Client: The target is Mycobacterium MbtA, the bifunctional salicyl-AMP ligase and salicyl-S-ArCP synthetase.

Target sequence: MVTGRVKDVICRAGETIAASDLEEQLLSHPAIFSAAAVGLPDQYLGEKICAAVVFAGAPITLAELNGYLDRRGVAAHTRPDQLVAMPALPTTPIGKIDKRAIVRQLGIATGPVTTQRCH

Starting minibinder: SNNPEDNILLLIPADPKIKTKKKAEKYLLRELRKWLKKYGVEGKYKPTYPIFKDEGRFFALFTLVPLPQ

Predicted complex (target, then binder):
């Protein structure tokens, strides 16, 4: 029996964050329809926390989301460093959210230092 | 004002059958317009959009910068 939750953690600045705990907080926001919390490589933090979301209604910004999480008492070091909307979260063939695809696509988009161009 | 946390980041993949950057740009801009319309935010953001390729598929990470009200 495999739960599918083994090692679903993000290690940010030496702090271990359970992705599922953050996802529950994200999904409590009325503007968020679906969410995945992932760790992306970061030069200073080890990993940064990225919230990949599909919005249910009017979009919110990272500043608005973190204000909301602060009001809910979510610890500052466990809040997302980045919020990225998608039209749909990628899924595996069996229909689970594909966090490997999210990490890969966001890694390309935010880029290694030497090969990506940002405007 | 110019705080990056006030931007919206939006990642959209192109149809995997699209093989040229020019067709992907047209497709991705059309999908952006659909997304802005769906969420009622047409005219509220200025997009900046590098287009990237991953394993033969184009996609864009749109940075949507708020326009002054």
């Amino acid at each position: 029996m495999v739960t599918g939750r083994v090692k679903d953690v993000i290690c940010r600045a030496g702090e271990t964050i359970a992705a599922s705990d953050l996802e529950e907080q994200l999904l409590s926001h009325p503007a968020i329809f679906s969410a995945a919390a992932v760790g992306l490589p970061d030069q200073y933090l080890g990993e940064k926390i990225c919230a990949a979301v599909v919005f249910a209604g009017a979009p919110i910004t990272l500043a608005e989301l973190n204000g909301y999480l602060d009001r809910r008492g979510v610890a500052a070091h466990t809040r997302p460093d980045q919020l990225v909307a998608m039209p749909a979260l990628p899924t595996t063939p069996i229909g689970k959210i594909d966090k490997r695809a999210i990490v890969r696509q966001l890694g390309i988009a935010t880029g290694p230092v030497t090969t990506q161009r940002c405007h | 004002s110019n705080n990056p946390e006030d931007n919206i980041l939006l990642l959209i993949p192109a149809d995997p059958k699209i093989k040229t950057k020019k067709k992907a740009e047209k497709y991705l801009l059309r999908e952006l317009r659909k997304w802005l319309k769906k969420y009622g935010v047409e005219g509220k953001y200025k997009p900046t959009y590098p287009i990237f390729k991953d394993e033969g598929r184009f996609f864009a990470l749109f940075t949507l910068v708020p326009l002054p009200q």

Consultant: Every structure and effect here is computed; none comes from measurement.

Client: The binder's first-strand L10 rests against target A85 and M86. Does L10->F enhance predicted binding?

Consultant: No, it is essentially unaltered. The ring also reaches target P87, but binder Y39 loses target F55, perhaps offsetting that. We keep the starting design.

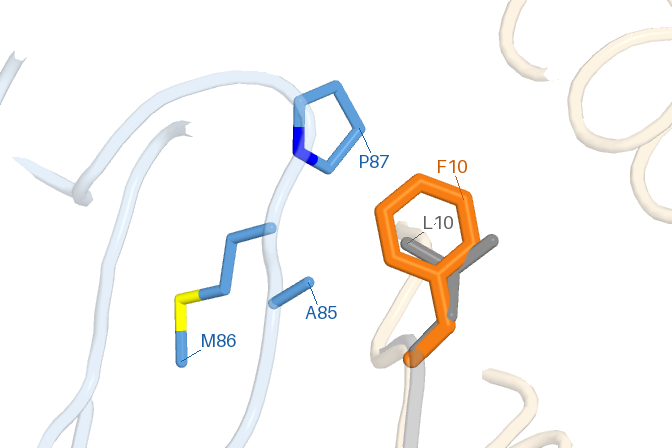
L10->F beside target A85, M86 and P87, with the old side chain gray, the new orange and the target blue. In every panel, a dashed line is a polar contact in that particular model; the text follows the consensus of the predictions, so the two can differ.

Client: Binder L11 touches target M86 and shares a backbone hydrogen bond with A85; binder F52 lies against target I108 and A109. Is L11->P + F52->K a gain or a loss?

Consultant: Seemingly a large loss, as modelled. P11 touches only target V84, and K52 has no steady contact. Proline lacks the amide hydrogen for strand pairing, and lysine suits a nonpolar patch poorly, so either could be responsible.

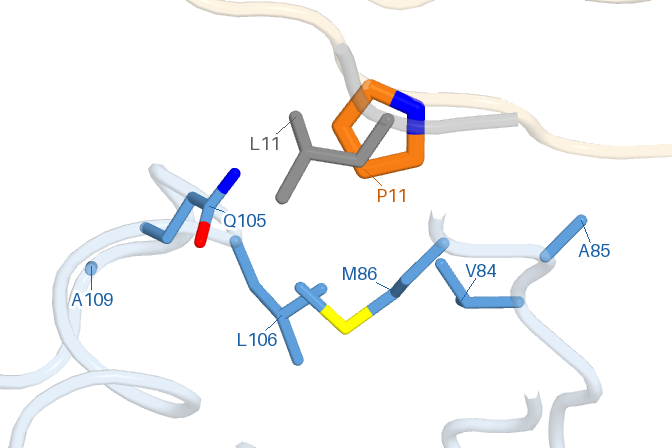
L11->P near target V84, A85 and M86.

Client: The binder's loop residue D6 grazes target T61 and A63, and its third-strand L61 touches target A109. What's the effect of D6->L + L61->N?

Consultant: Strongly negative, by prediction. L6 finds no steady partner, N61 hydrogen-bonds to target A109's backbone, and binder W35 and Y39 lose target F55. A polar residue may fit badly at 61, though neither substitution is isolated.

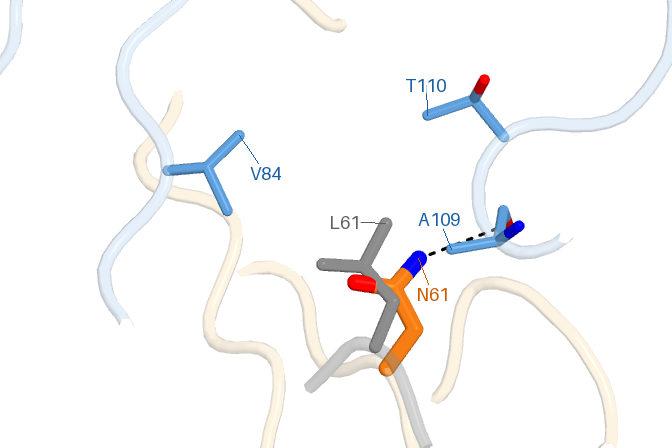
L61->N near target V84, A109 and T110.

Client: Binder I12 sits against target P87. What does I12->M do?

Consultant: Nothing notable; predicted binding holds steady. Methionine keeps that contact, so another nonpolar shape apparently serves.

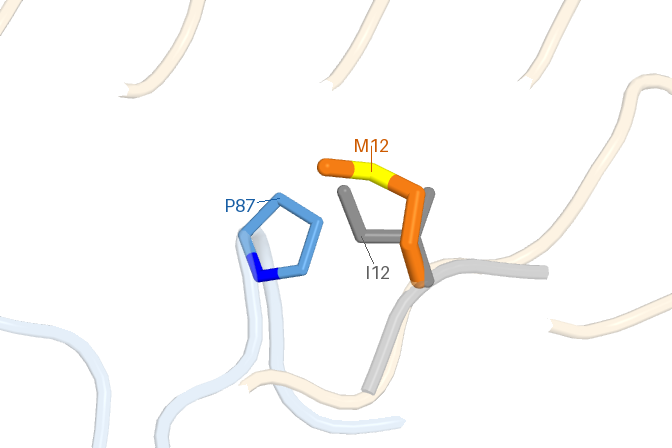
I12->M beside target P87.

Client: In the binder's loops, E5 touches target L62 and A63, hydrogen-bonding to both backbones, while D15 has no steady contact. Would E5->M + D15->P be worth keeping?

Consultant: Yes, predicted binding improves, making this mutant the running best. M5 touches both residues and keeps the A63 bond, P15 stays clear of the target, and binder L11 gains target L106. Methionine may suit those nonpolar neighbors, or proline may stiffen its loop; the credit can't be divided.

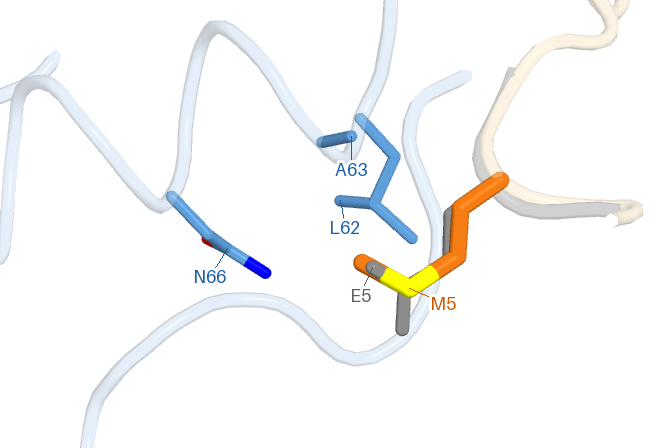
E5->M near target L62, A63 and N66.

Client: Binder L11 now touches target A85, M86 and L106, and the binder's helical W35 touches target F55, P59 and P87. Is L11->Y + W35->F a stronger binder?

Consultant: No, it is predicted to be far weaker. Y11 adds a hydrogen bond to target Q105, but F35 keeps only P59, and binder L10, I12 and Y39 each lose a contact. Tyrosine may crowd the strand, or the smaller ring may leave a gap.

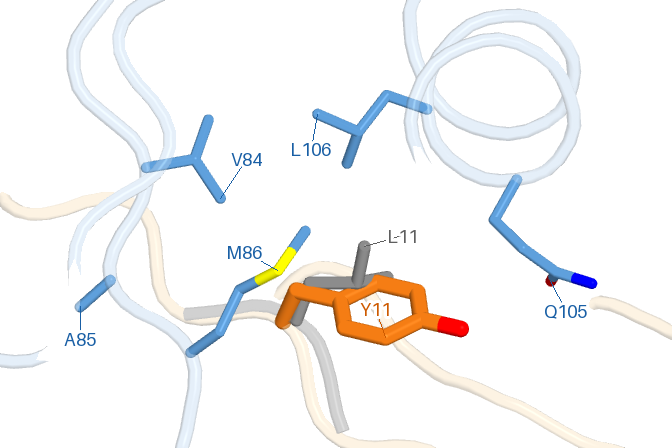
L11->Y near target A85, M86, Q105 and L106.

Client: Does L11->P alone, replacing that same leucine, enhance predicted binding?

Consultant: No, it is greatly diminished. The backbone bond to target A85 disappears, and binder L10 and I12 lose target M86 and P87. Proline is damaging by itself, probably because it breaks the strand pairing.

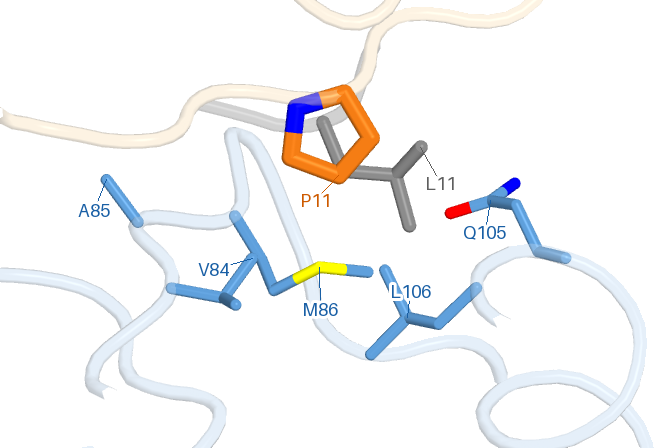
L11->P near target V84, A85, M86 and L106.

Client: Binder D6 and N7 both brush target T61, and D6 also A63. Is D6->A + N7->R a gain or a loss?

Consultant: Seemingly a loss, in the prediction. Both new residues still just brush T61, so the contacts don't explain it.

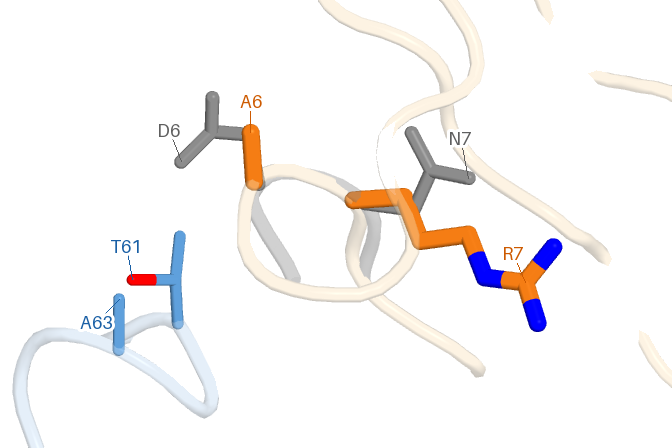
D6->A + N7->R near target T61 and A63.

Client: Binder L9 touches target Q82 and V84 and bonds to A85's backbone, while binder I12 meets target P87. What's the effect of L9->F + I12->L?

Consultant: Strongly negative, as computed. F9 keeps V84 and A85 but loses Q82, L12 retains P87, and binder F59 loses target I108. A rigid ring may fit poorly at 9, though I12->L could contribute.

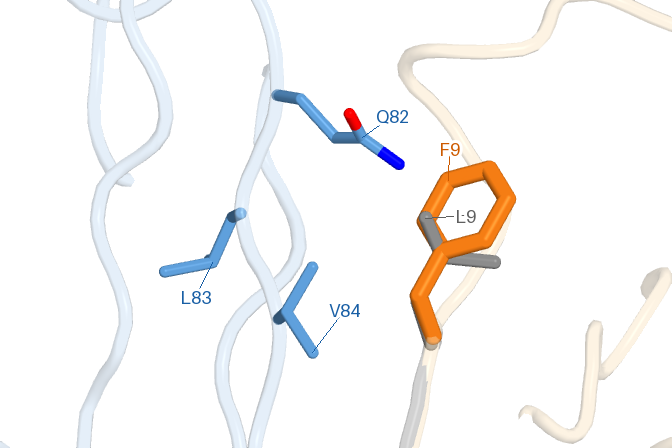
L9->F near target Q82, L83 and V84.

Client: The binder's helical Y39 touches target F55, G57 and P59, hydrogen-bonding to F55's backbone. Binder L61 touches target L106 and A109. What does Y39->I + L61->Y do?

Consultant: It weakens predicted binding. Y61 adds target V84, T110 and a hydrogen bond to Q82, but I39 keeps only P59. Losing tyrosine's ring and hydroxyl at 39 may outweigh those additions, or the extra bulk at 61 may itself be unwelcome.

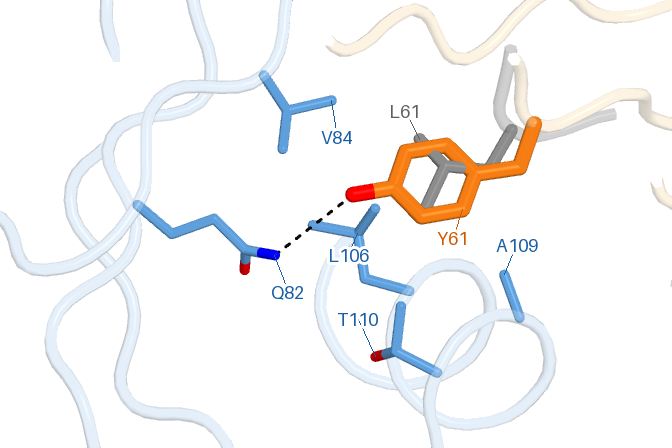
L61->Y near target Q82, V84, L106, A109 and T110.

Client: Back to binder L9, by target Q82 and V84, and binder I12, by target P87. Would L9->F + I12->V be worth keeping?

Consultant: No, predicted binding declines, though less than with L9->F + I12->L. F9 again loses Q82, V12 retains P87, and binder I8 loses target P59. The shared phenylalanine is the likelier cause, but it never appears alone.

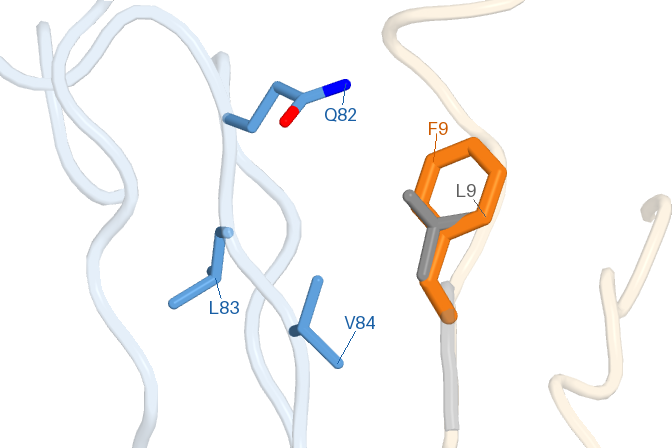
L9->F beside target Q82, L83 and V84.

Client: Binder L11 pairs with target A85 and reaches M86 and L106. Is L11->V a stronger binder?

Consultant: No, it is modelled as weaker. Valine keeps the backbone bond and L106 but trades M86 for V84. The position seems to need leucine's size and shape as well as strand pairing.

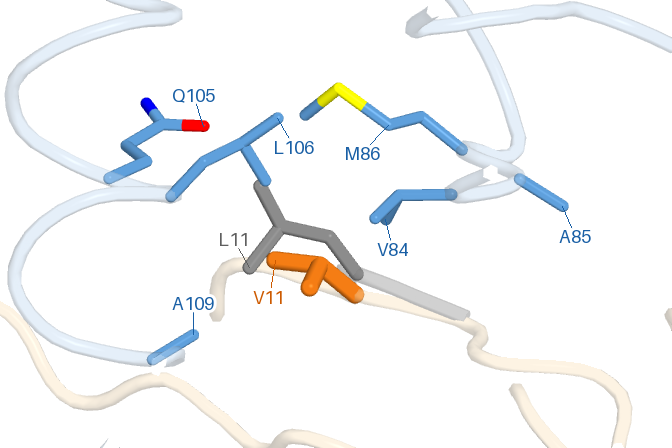
L11->V near target V84, A85, M86 and L106.

Client: The binder's second-strand P50 has no steady target contact. Does P50->V enhance predicted binding?

Consultant: Yes, it is enhanced, and this mutant becomes the running best. V50 only grazes target A109; binder F52 gains target Q105, while binder L11 and F59 lose target L106 and I108. Those shifts explain little. Valine favors strands and may steady the binder's own sheet.

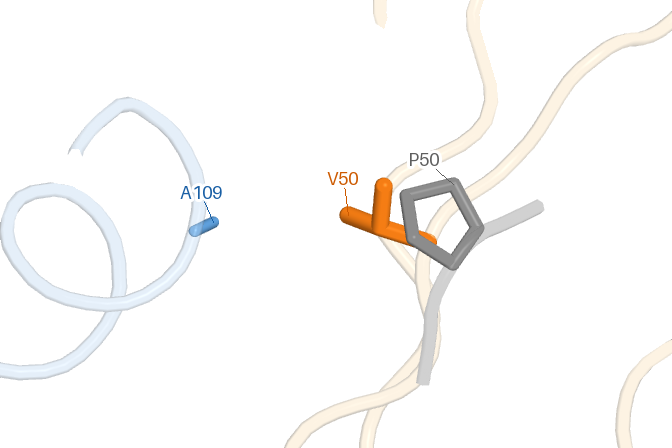
P50->V near target A109.

Client: Binder N7 skims target T61, and the binder's loop residue E55 forms a salt bridge with target R104. Is N7->V + E55->L a gain or a loss?

Consultant: Seemingly neither; a predicted wash. V7 still skims T61, L55 touches R104 without the charge pairing, and binder D54 loses target Q105. The bridge looks dispensable, perhaps because D54 also pairs with R104.

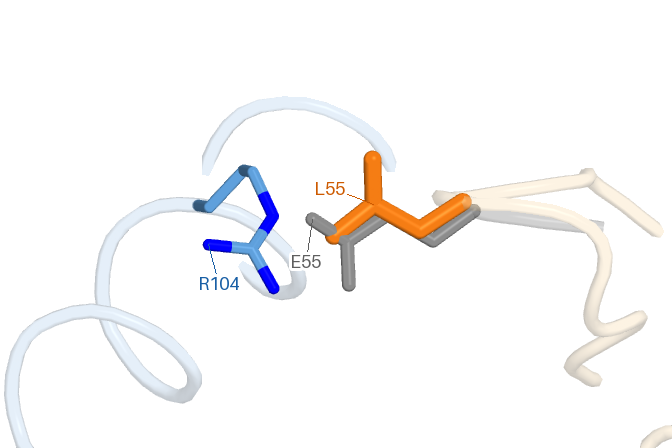
E55->L beside target R104.

Client: Binder M5 lies against target L62 and A63, and binder L10 against target A85 and M86. What's the effect of M5->S + L10->V?

Consultant: Neutral, by prediction. S5 keeps just the backbone bond to A63, V10 keeps A85, and binder L11 regains target L106. Smaller residues seem tolerated, which cautions against crediting methionine for the earlier gain.

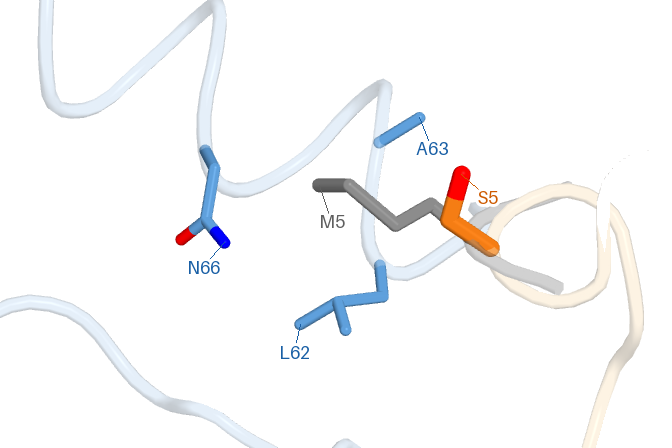
M5->S near target L62, A63 and N66.

Client: Binder L9 touches target Q82, V84 and A85. The binder's second-strand D54 touches target I108, salt-bridges to R104 and hydrogen-bonds to Q105. What does L9->R + D54->T do?

Consultant: Nothing notable; computed binding holds steady. R9 keeps V84 and the A85 bond, and T54 keeps only I108. Q82 is lost here too, so phenylalanine's apparent trouble at 9 is more likely its shape.

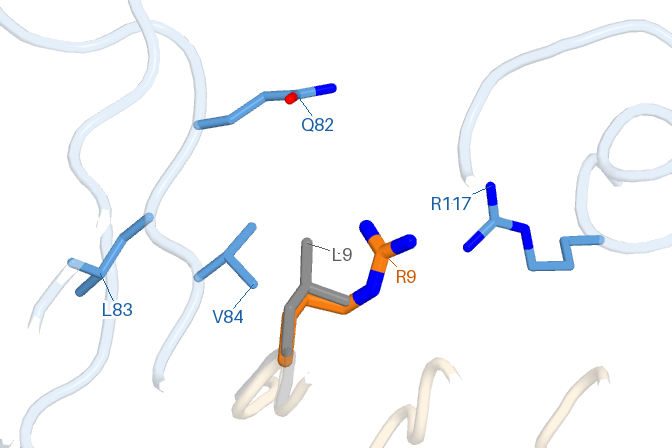
L9->R near target Q82, L83, V84 and R117.

Client: Which design comes out best overall?

Consultant: The one carrying E5->M + D15->P + P50->V. It is predicted to bind far better than the start, with a confidently modelled interface.

Final sequence: SNNPMDNILLLIPAPPKIKTKKKAEKYLLRELRKWLKKYGVEGKYKPTYVIFKDEGRFFALFTLVPLPQ

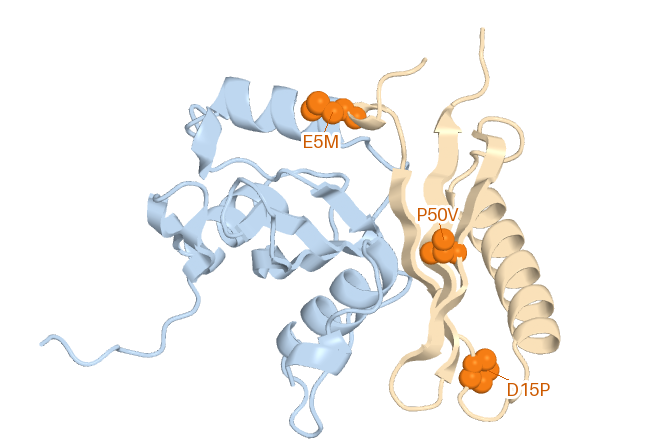
The final complex, with the target pale blue, the binder pale orange and the substituted side chains as orange spheres.

Client: So what does this target want from a binder?

Consultant: The predictions favor a binder strand whose residues 9 and 11 pair with target A85's backbone, with leucine at 11 and a flexible side chain at 9. Positions 10 and 12 accept some nonpolar variety. They also favor keeping binder W35 and Y39 over target F55 and P59, and binder F52 and L61 against the helix bearing target A109, although that evidence comes from paired substitutions.

At the margins, they favor valine at binder position 50 and the M5 and P15 pair, while either salt bridge to target R104 appears expendable. They argue against proline or valine at 11 and, less certainly, against aromatic rings at 9 or 11 and replacing D6.